Designing a minibinder for translation initiation factor 5A

The target is translation initiation factor 5A from Candidatus Lokiarchaeota.

Target sequence: MARKTANNLKKGNYFIFEGEPYLVSTNDHSKSGKHGHAKSRIGCQGLFTKKKKSMTFTADTSLDVPEIEKKSGQLVDIDDQGQIVHVMDLETYETMELMYPFEEDELNLKKLEELMHDHDLQGETTIEFWTVMGKSFVTRVNLPK

Starting binder: SLKREMKEILRKKKVEFEAPVEKVDHREAPRSREALKEFRKVIIKLLRIINRADRGPLSDDEVRELLEKIKEENKDNPAIKKVIEELLEIVNQ

The two are predicted to dock like this:
Amino acid sequence: MARKTANNLKKGNYFIFEGEPYLVSTNDHSKSGKHGHAKSRIGCQGLFTKKKKSMTFTADTSLDVPEIEKKSGQLVDIDDQGQIVHVMDLETYETMELMYPFEEDELNLKKLEELMHDHDLQGETTIEFWTVMGKSFVTRVNLPK
Amino acid sequence: SLKREMKEILRKKKVEFEAPVEKVDHREAPRSREALKEFRKVIIKLLRIINRADRGPLSDDEVRELLEKIKEENKDNPAIKKVIEELLEIVNQ
């Protein structure tokens, strides 16, 4: 398990807290007074719970960083009601269910919306996804040219 | 469930079809890169139909009709025809 200090986490990094991976959105550094300890105030969102949180650590607090498995799949279907993207895993040939991107990923969410209205385009679309601690989610929608 | 059984058939068939070309079957058409791409496109189309049926908007009759349509569109491809015939047997049970 890799580790990073709280002060070295950047937007787009993940860290594990209380058994859940969190995606970092912000990291504000501060120091209280001349003799105070440096602190990192991390804005983040839980991958599983989708809950946004602000966590404060001393800057040198060591945090576990989850292993990220990066994969690609052929788009099979989009279930907007269930917020699930169905793909065929290009390595295992199994069909898989992926969670939607976070709400803040406006670009990829817009692409998924376009694809819901164009079934022929779906058949030419690949999905990049990450598996983190047993859960898989869309990281990039690759529309054909 | 019935739809899960069909998904498993499709998974197995695409693995068999996309296996390395060094395994030659003289009774089947040669597997070119273009043939593999075409086969994959049809398999994905079939998976999409089954996924939508599994979520409830398609009846078994509608699935059968779509499968028959895709079979006719691919009548000159024996591997695809056989896969669809296997799916139709499951739907017709």

All structures here are computed, and each mutation's effect is inferred from those predictions rather than measured.

Design 1. Once Ile44→Thr is introduced, the binder is predicted to bind more weakly. Ile44, in the binder's second helix, rests against the target's Gln74 and Met88, whereas the threonine variant finds no reliable placement. Threonine is smaller and carries a hydroxyl, which probably suits the greasy surface of Met88 poorly. The starting binder remains the running best.

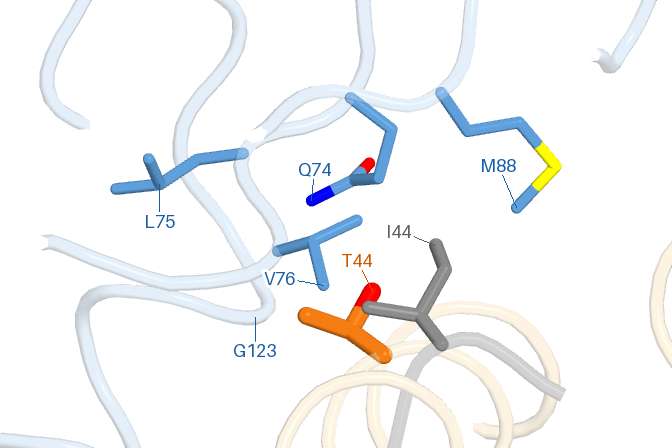
Ile44→Thr near the target's Gln74, Val76 and Met88, with the old side chain gray, the new one orange and target residues blue. Here and below, any dashes link polar atoms that lie close in one sampled model; the text follows the consensus of the predictions, so the two can differ.

Design 2. If the binder takes on Arg40→Val, its engagement with the target will likely be impaired. Arg40, also in helix 2, only grazes the target's Leu90, yet with valine the docking becomes uncertain. So faint a contact hardly explains this, though length or positive charge may matter here.

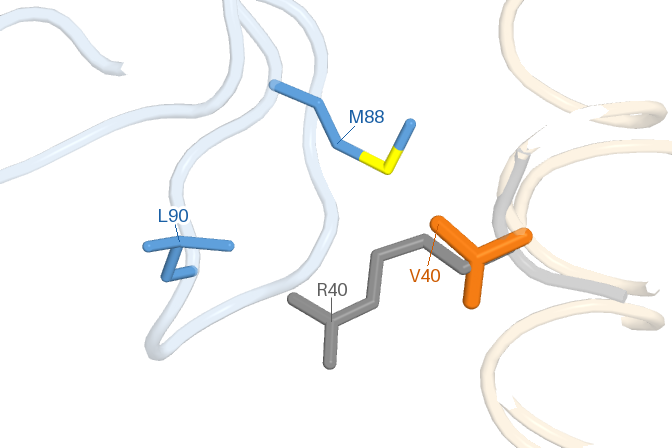
Arg40→Val beside the target's Met88 and Leu90.

Design 3. When introduced into this binder, Arg55→Phe impairs predicted binding. Arg55, farther along helix 2, forms salt bridges with the target's Asp77 and Asp79. Phenylalanine has no charge to offer these carboxylates, which plausibly explains why no convincing complex emerges.

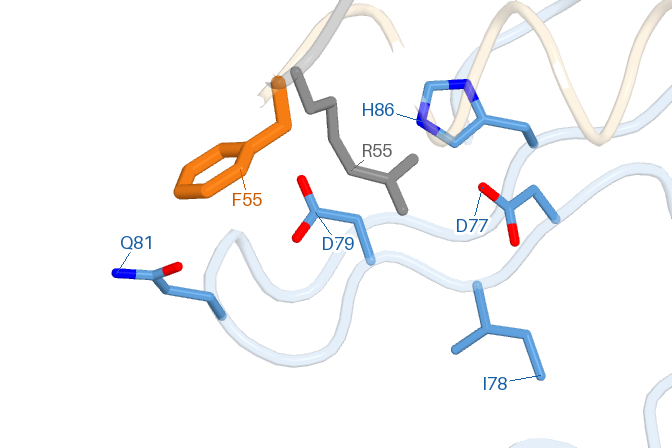
Arg55→Phe, laid onto the earlier design's pose, near the target's Asp77 and Asp79.

Design 4. With Arg11→Asp, the binder may well bind less avidly in the modelled complex. Arg11, in helix 1, lies against the target's Tyr93, and the variant has no dependable binding position. Aspartate is probably too short to cover the ring, and it brings negative charge near the target's Glu94.

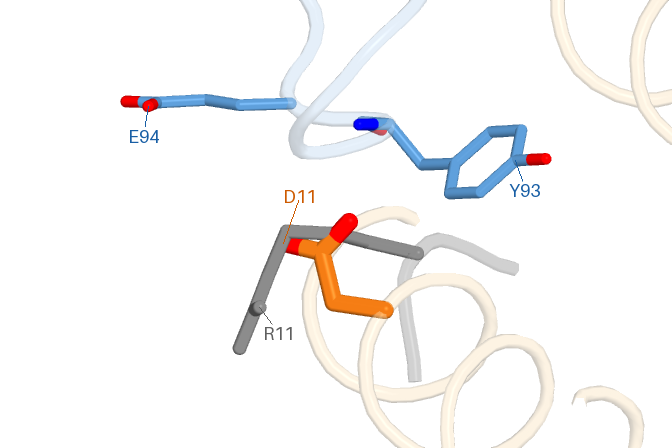
Arg11→Asp with the target's Tyr93 and Glu94.

Design 5. Once Asn51→Ile is introduced, the binder is expected to hold on more tightly. Both side chains reach from helix 2 to the target's His86, but isoleucine offers that ring a hydrocarbon surface in place of a polar amide. The binder's Arg48 also gains a hydrogen bond to the backbone of the target's Val76, suggesting that the helix seats better. This becomes the running best.

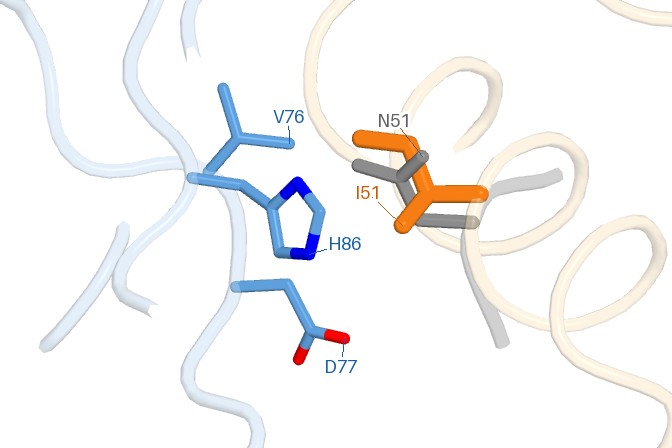
Asn51→Ile among the target's Val76, Asp77 and His86.

Design 6. If the binder takes on Ile44→Val + Ile84→Val, its predicted engagement is enhanced. In the running best, Ile44 contacts only the target's Gln74, while Val44 also meets Val76 and Met88. Position 84, in helix 4, makes no lasting target contact either way. The binder's Ile43 now reaches the target's Tyr93, though its Val15 leaves that ring, and its Lys14 trades contact with the target's Met88 for a hydrogen bond to the Glu91 backbone.

Valine resembles the threonine of design 1 in shape but has no hydroxyl, so a compact, nonpolar residue may fit position 44 well. Neither mutation is tested alone, however, so neither can claim the gain. Both are carried forward.

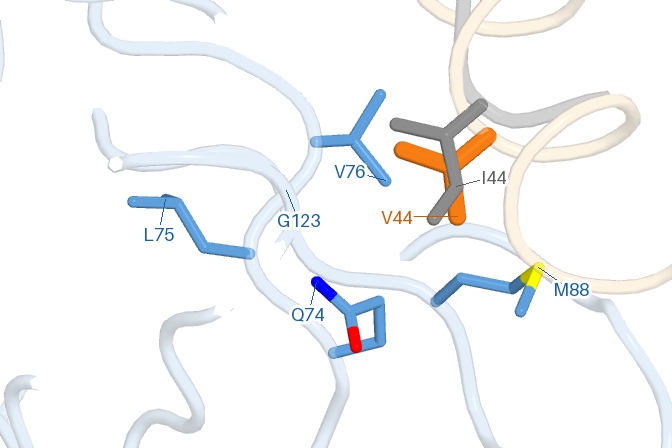
Ile44→Val near the target's Gln74, Val76 and Met88.

Design 7. When introduced into the running best, Leu47→Gly weakens computed binding. Leu47, in helix 2, spans the target's Val76, Met88 and Thr95, while glycine merely brushes the first two. The binder's Phe39, Arg40 and Ile43 pick up contacts, but its Lys7 and Arg52 lose some. Removing leucine probably leaves a hydrophobic gap, and glycine also tends to destabilize helices.

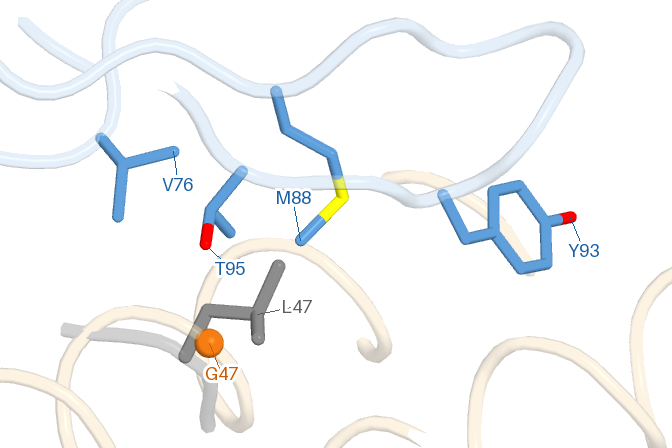
Leu47→Gly facing the target's Val76, Met88 and Thr95.

Design 8. With Arg40→Ala + Arg48→His, the binder is predicted to bind far less avidly. In the running best, Arg40 leans on the target's Met88 and Leu90, and Arg48 hydrogen-bonds to the Val76 backbone while touching Asp77 and His119. The variant cannot be placed with confidence. Both replacements give up reach and most or all of the positive charge, so either could be responsible.

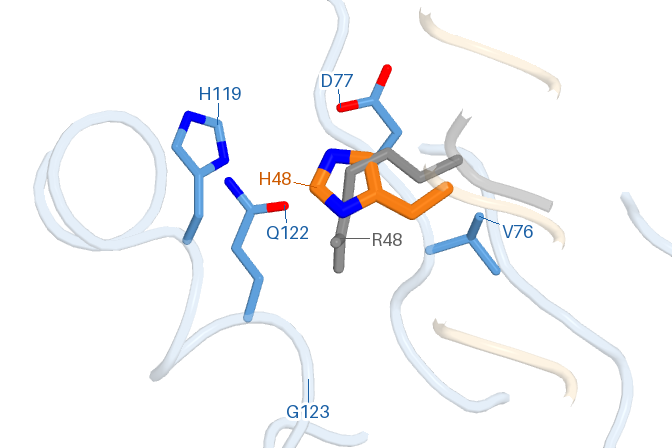
Arg48→His near the target's Val76, Asp77 and His119.

Design 9. Once Leu47→Asn + Arg52→Tyr is introduced, the binder becomes much weaker in the prediction. Asn47 keeps the target's Thr95 but loses Val76 and Met88, as one might expect of a polar group facing nonpolar partners. One turn along the helix, Arg52 makes a salt bridge with the target's Asp77 and a hydrogen bond to His119. Tyr52 still touches Asp77 and hydrogen-bonds to it, but supplies neither the charge pairing nor the His119 link. The two effects cannot be separated.

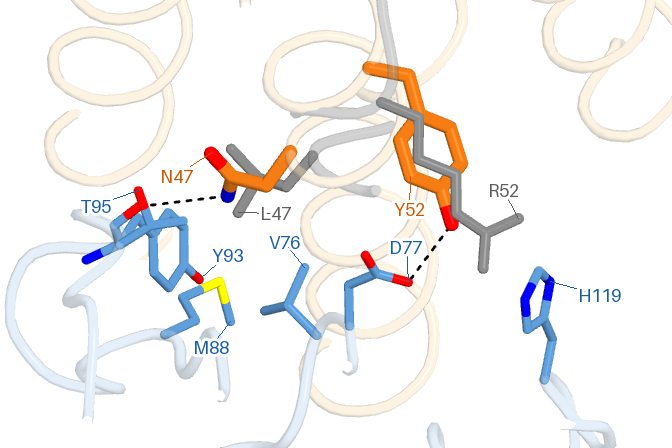
Leu47→Asn + Arg52→Tyr with the target's Val76, Asp77, Met88, Thr95 and His119.

Design 10. If the binder takes on Phe39→Leu, its hold on the target will likely be impaired. Phe39, in helix 2, just skims the target's Tyr93, and leucine makes no consistent contact. The binder's Lys7 and Lys14 lose hydrogen bonds to the target's Thr95 and Glu91, and its Ile43 leaves Tyr93, although its Lys14 and Val15 gain nonpolar contacts. The phenyl ring may act indirectly, by positioning its neighbors.

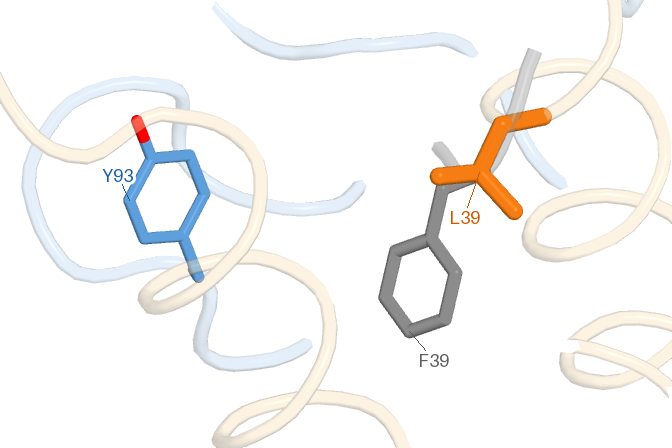
Phe39→Leu near the target's Tyr93.

Design 11. When introduced into the running best, Ile51→Lys severely impairs predicted binding. Isoleucine's contact with the target's His86 gives way to an unsettled complex. Although the target's Asp77 is nearby, a charged amine seems unwelcome here, consistent with isoleucine's advantage over asparagine in design 5.

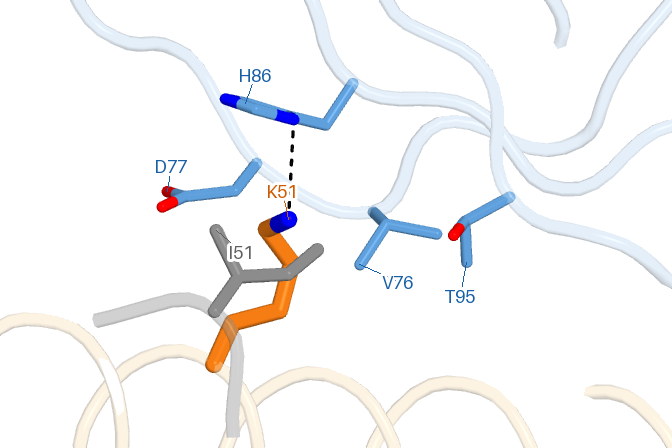
Ile51→Lys among the target's Val76, Asp77, His86 and Thr95.

Design 12. With Ile43→Met, the binder is expected to bind less avidly. Both residues extend from helix 2 to the target's Tyr93, so the contacts do not explain the decline. Methionine's greater length and flexibility are possible causes.

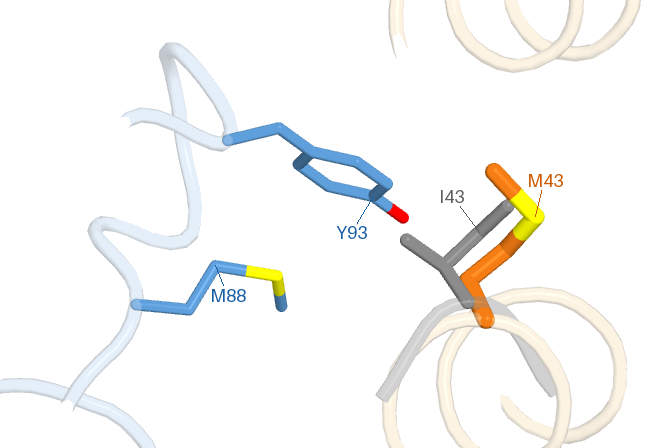
Ile43→Met beside the target's Met88 and Tyr93.

Design 13. Once Lys14→Met is introduced, the binder is predicted to bind more tightly. Lys14, in helix 1, touches the target's Tyr93 and hydrogen-bonds to the Glu91 backbone. Methionine gives up that bond but lies against both Met88 and Tyr93. The binder's Val15 and Glu18 also settle onto Tyr93, while its Ile43 leaves the ring and its Lys7 loses the target's Thr95. Nonpolar coverage of this patch appears to outweigh the lost hydrogen bonds. This is the new running best.

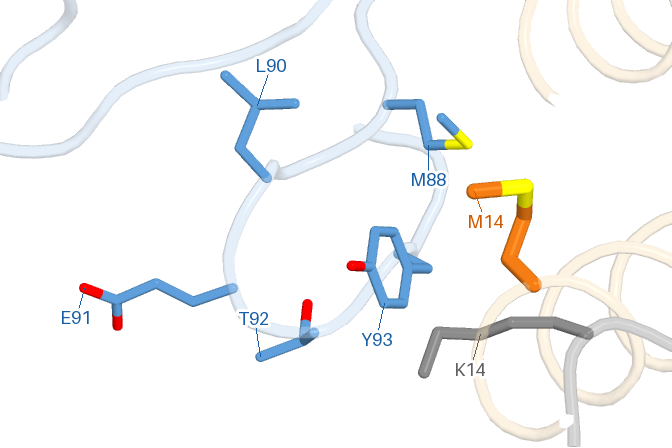
Lys14→Met with the target's Met88, Glu91 and Tyr93.

Design 14. If the binder takes on Arg40→Lys, its engagement will likely be preserved. Arg40 now rests on the target's Gln74 and Met88, and lysine keeps Met88 while hydrogen-bonding to Gln74. At the target's Tyr93, the binder's Glu18 gains a hydrogen bond and its Val15 loses contact. Unlike valine or alanine, lysine stays long and positive, which may be what this position needs. The running best keeps arginine.

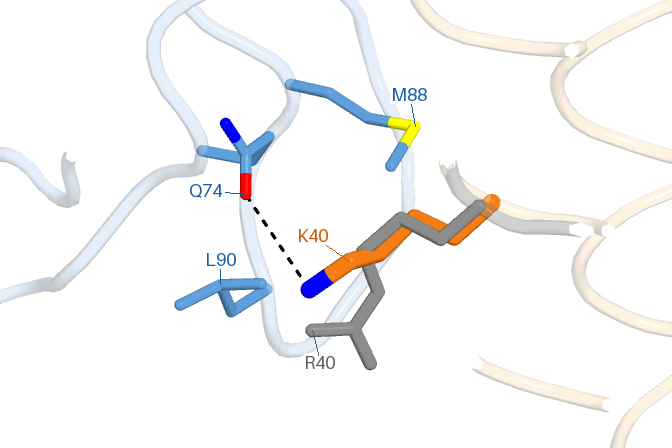
Arg40→Lys near the target's Gln74, Met88 and Leu90.

Design 15. When introduced into the running best, Ile43→Val has little effect on predicted binding. Either residue only grazes the target's Met88, so trimming one carbon probably costs little. A salt bridge between the binder's Lys41 and the target's Glu124 disappears without evident penalty. Isoleucine stays.

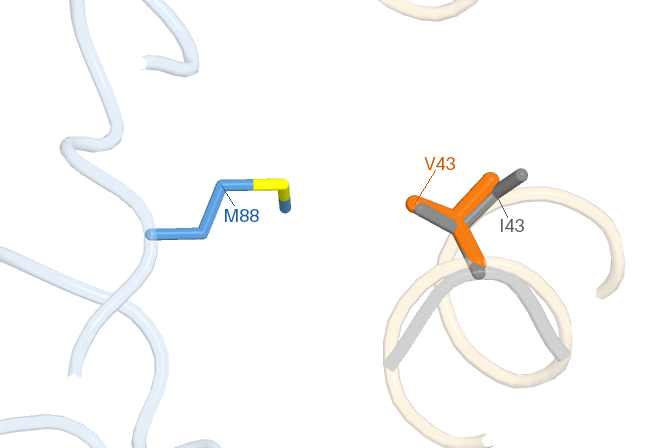
Ile43→Val beside the target's Met88.

Design 16. With Val21→Ala, the binder may well bind just as before, according to the prediction. Position 21 sits in a binder loop where neither residue holds any contact with the target, which probably explains the indifference. Valine is retained.

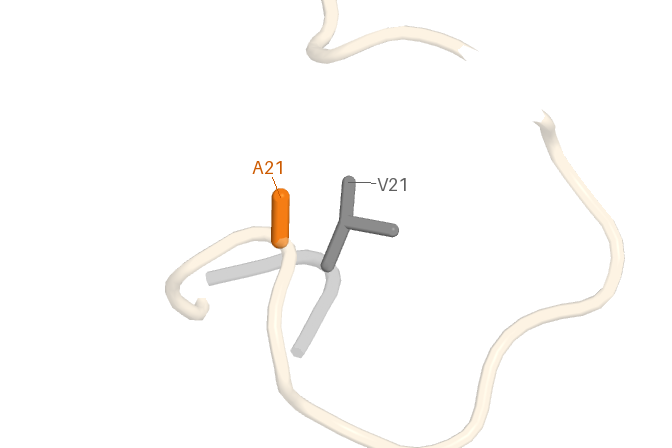
Val21→Ala, with no target residue close enough to be drawn.

Design 17. Once Lys7→Trp + Arg52→Phe is introduced, the binder is computed to be far weaker. In helix 1, Trp7 lies against the target's Thr95, which Lys7 hardly reaches. Phe52, however, loses all of arginine's interactions with the target's Asp77 and His119. That loss is the more plausible cause and echoes design 9, though neither design changes position 52 alone.

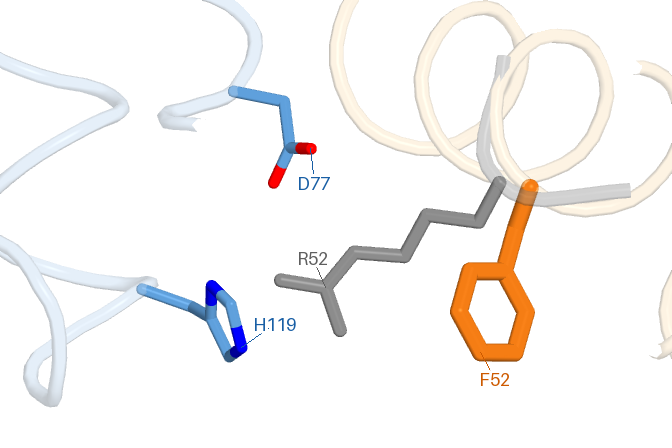
Arg52→Phe near the target's Asp77 and His119.

The best design overall is design 13, which carries Lys14→Met + Ile44→Val + Asn51→Ile + Ile84→Val. Its interface is confidently modelled, and it is predicted to bind far better than the starting binder.

Final binder: SLKREMKEILRKKMVEFEAPVEKVDHREAPRSREALKEFRKVIVKLLRIIIRADRGPLSDDEVRELLEKIKEENKDNPAIKKVVEELLEIVNQ

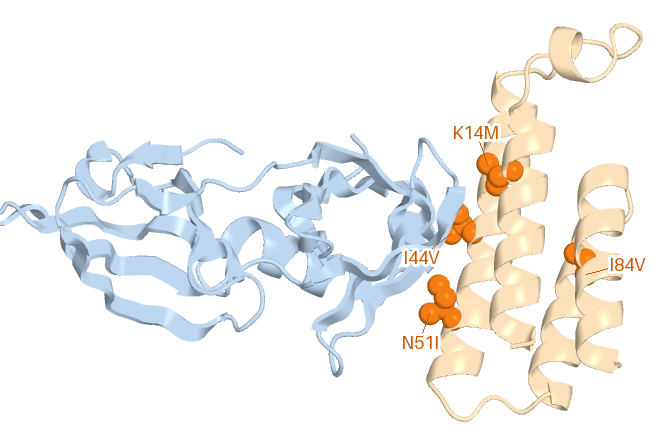
The final complex, with the target pale blue, the binder pale orange and side chains that differ from the start as orange spheres.

The predictions favor a nonpolar center laid across the target's strands. On binder helix 2, that means a compact valine at 44 against the target's Gln74 and Val76, leucine at 47 over Val76 and Met88, and isoleucine at 51 against Val76 and His86. On helix 1, methionine at 14 covers the target's Met88 and Tyr93, with the binder's Arg11, Val15 and Glu18 also gathered around that tyrosine.

Around this center, the predictions favor long, positive side chains. The binder's Arg48, Arg52 and Arg55 address the target's Asp77, with Arg48 also bonding to the Val76 backbone, Arg52 to His119 and Arg55 to Asp79. The evidence is most direct for Arg55, since the other two change only in paired mutations. Binder position 40 accepts arginine or lysine, position 43 accepts isoleucine or valine, and position 39 prefers phenylalanine to leucine.

The changes to avoid, on these predictions, are polar or charged groups at binder positions 44, 47 and 51, glycine at 47, methionine at 43, aspartate at 11, short side chains at 40, and aromatic rings in place of the arginines facing the target's aspartates.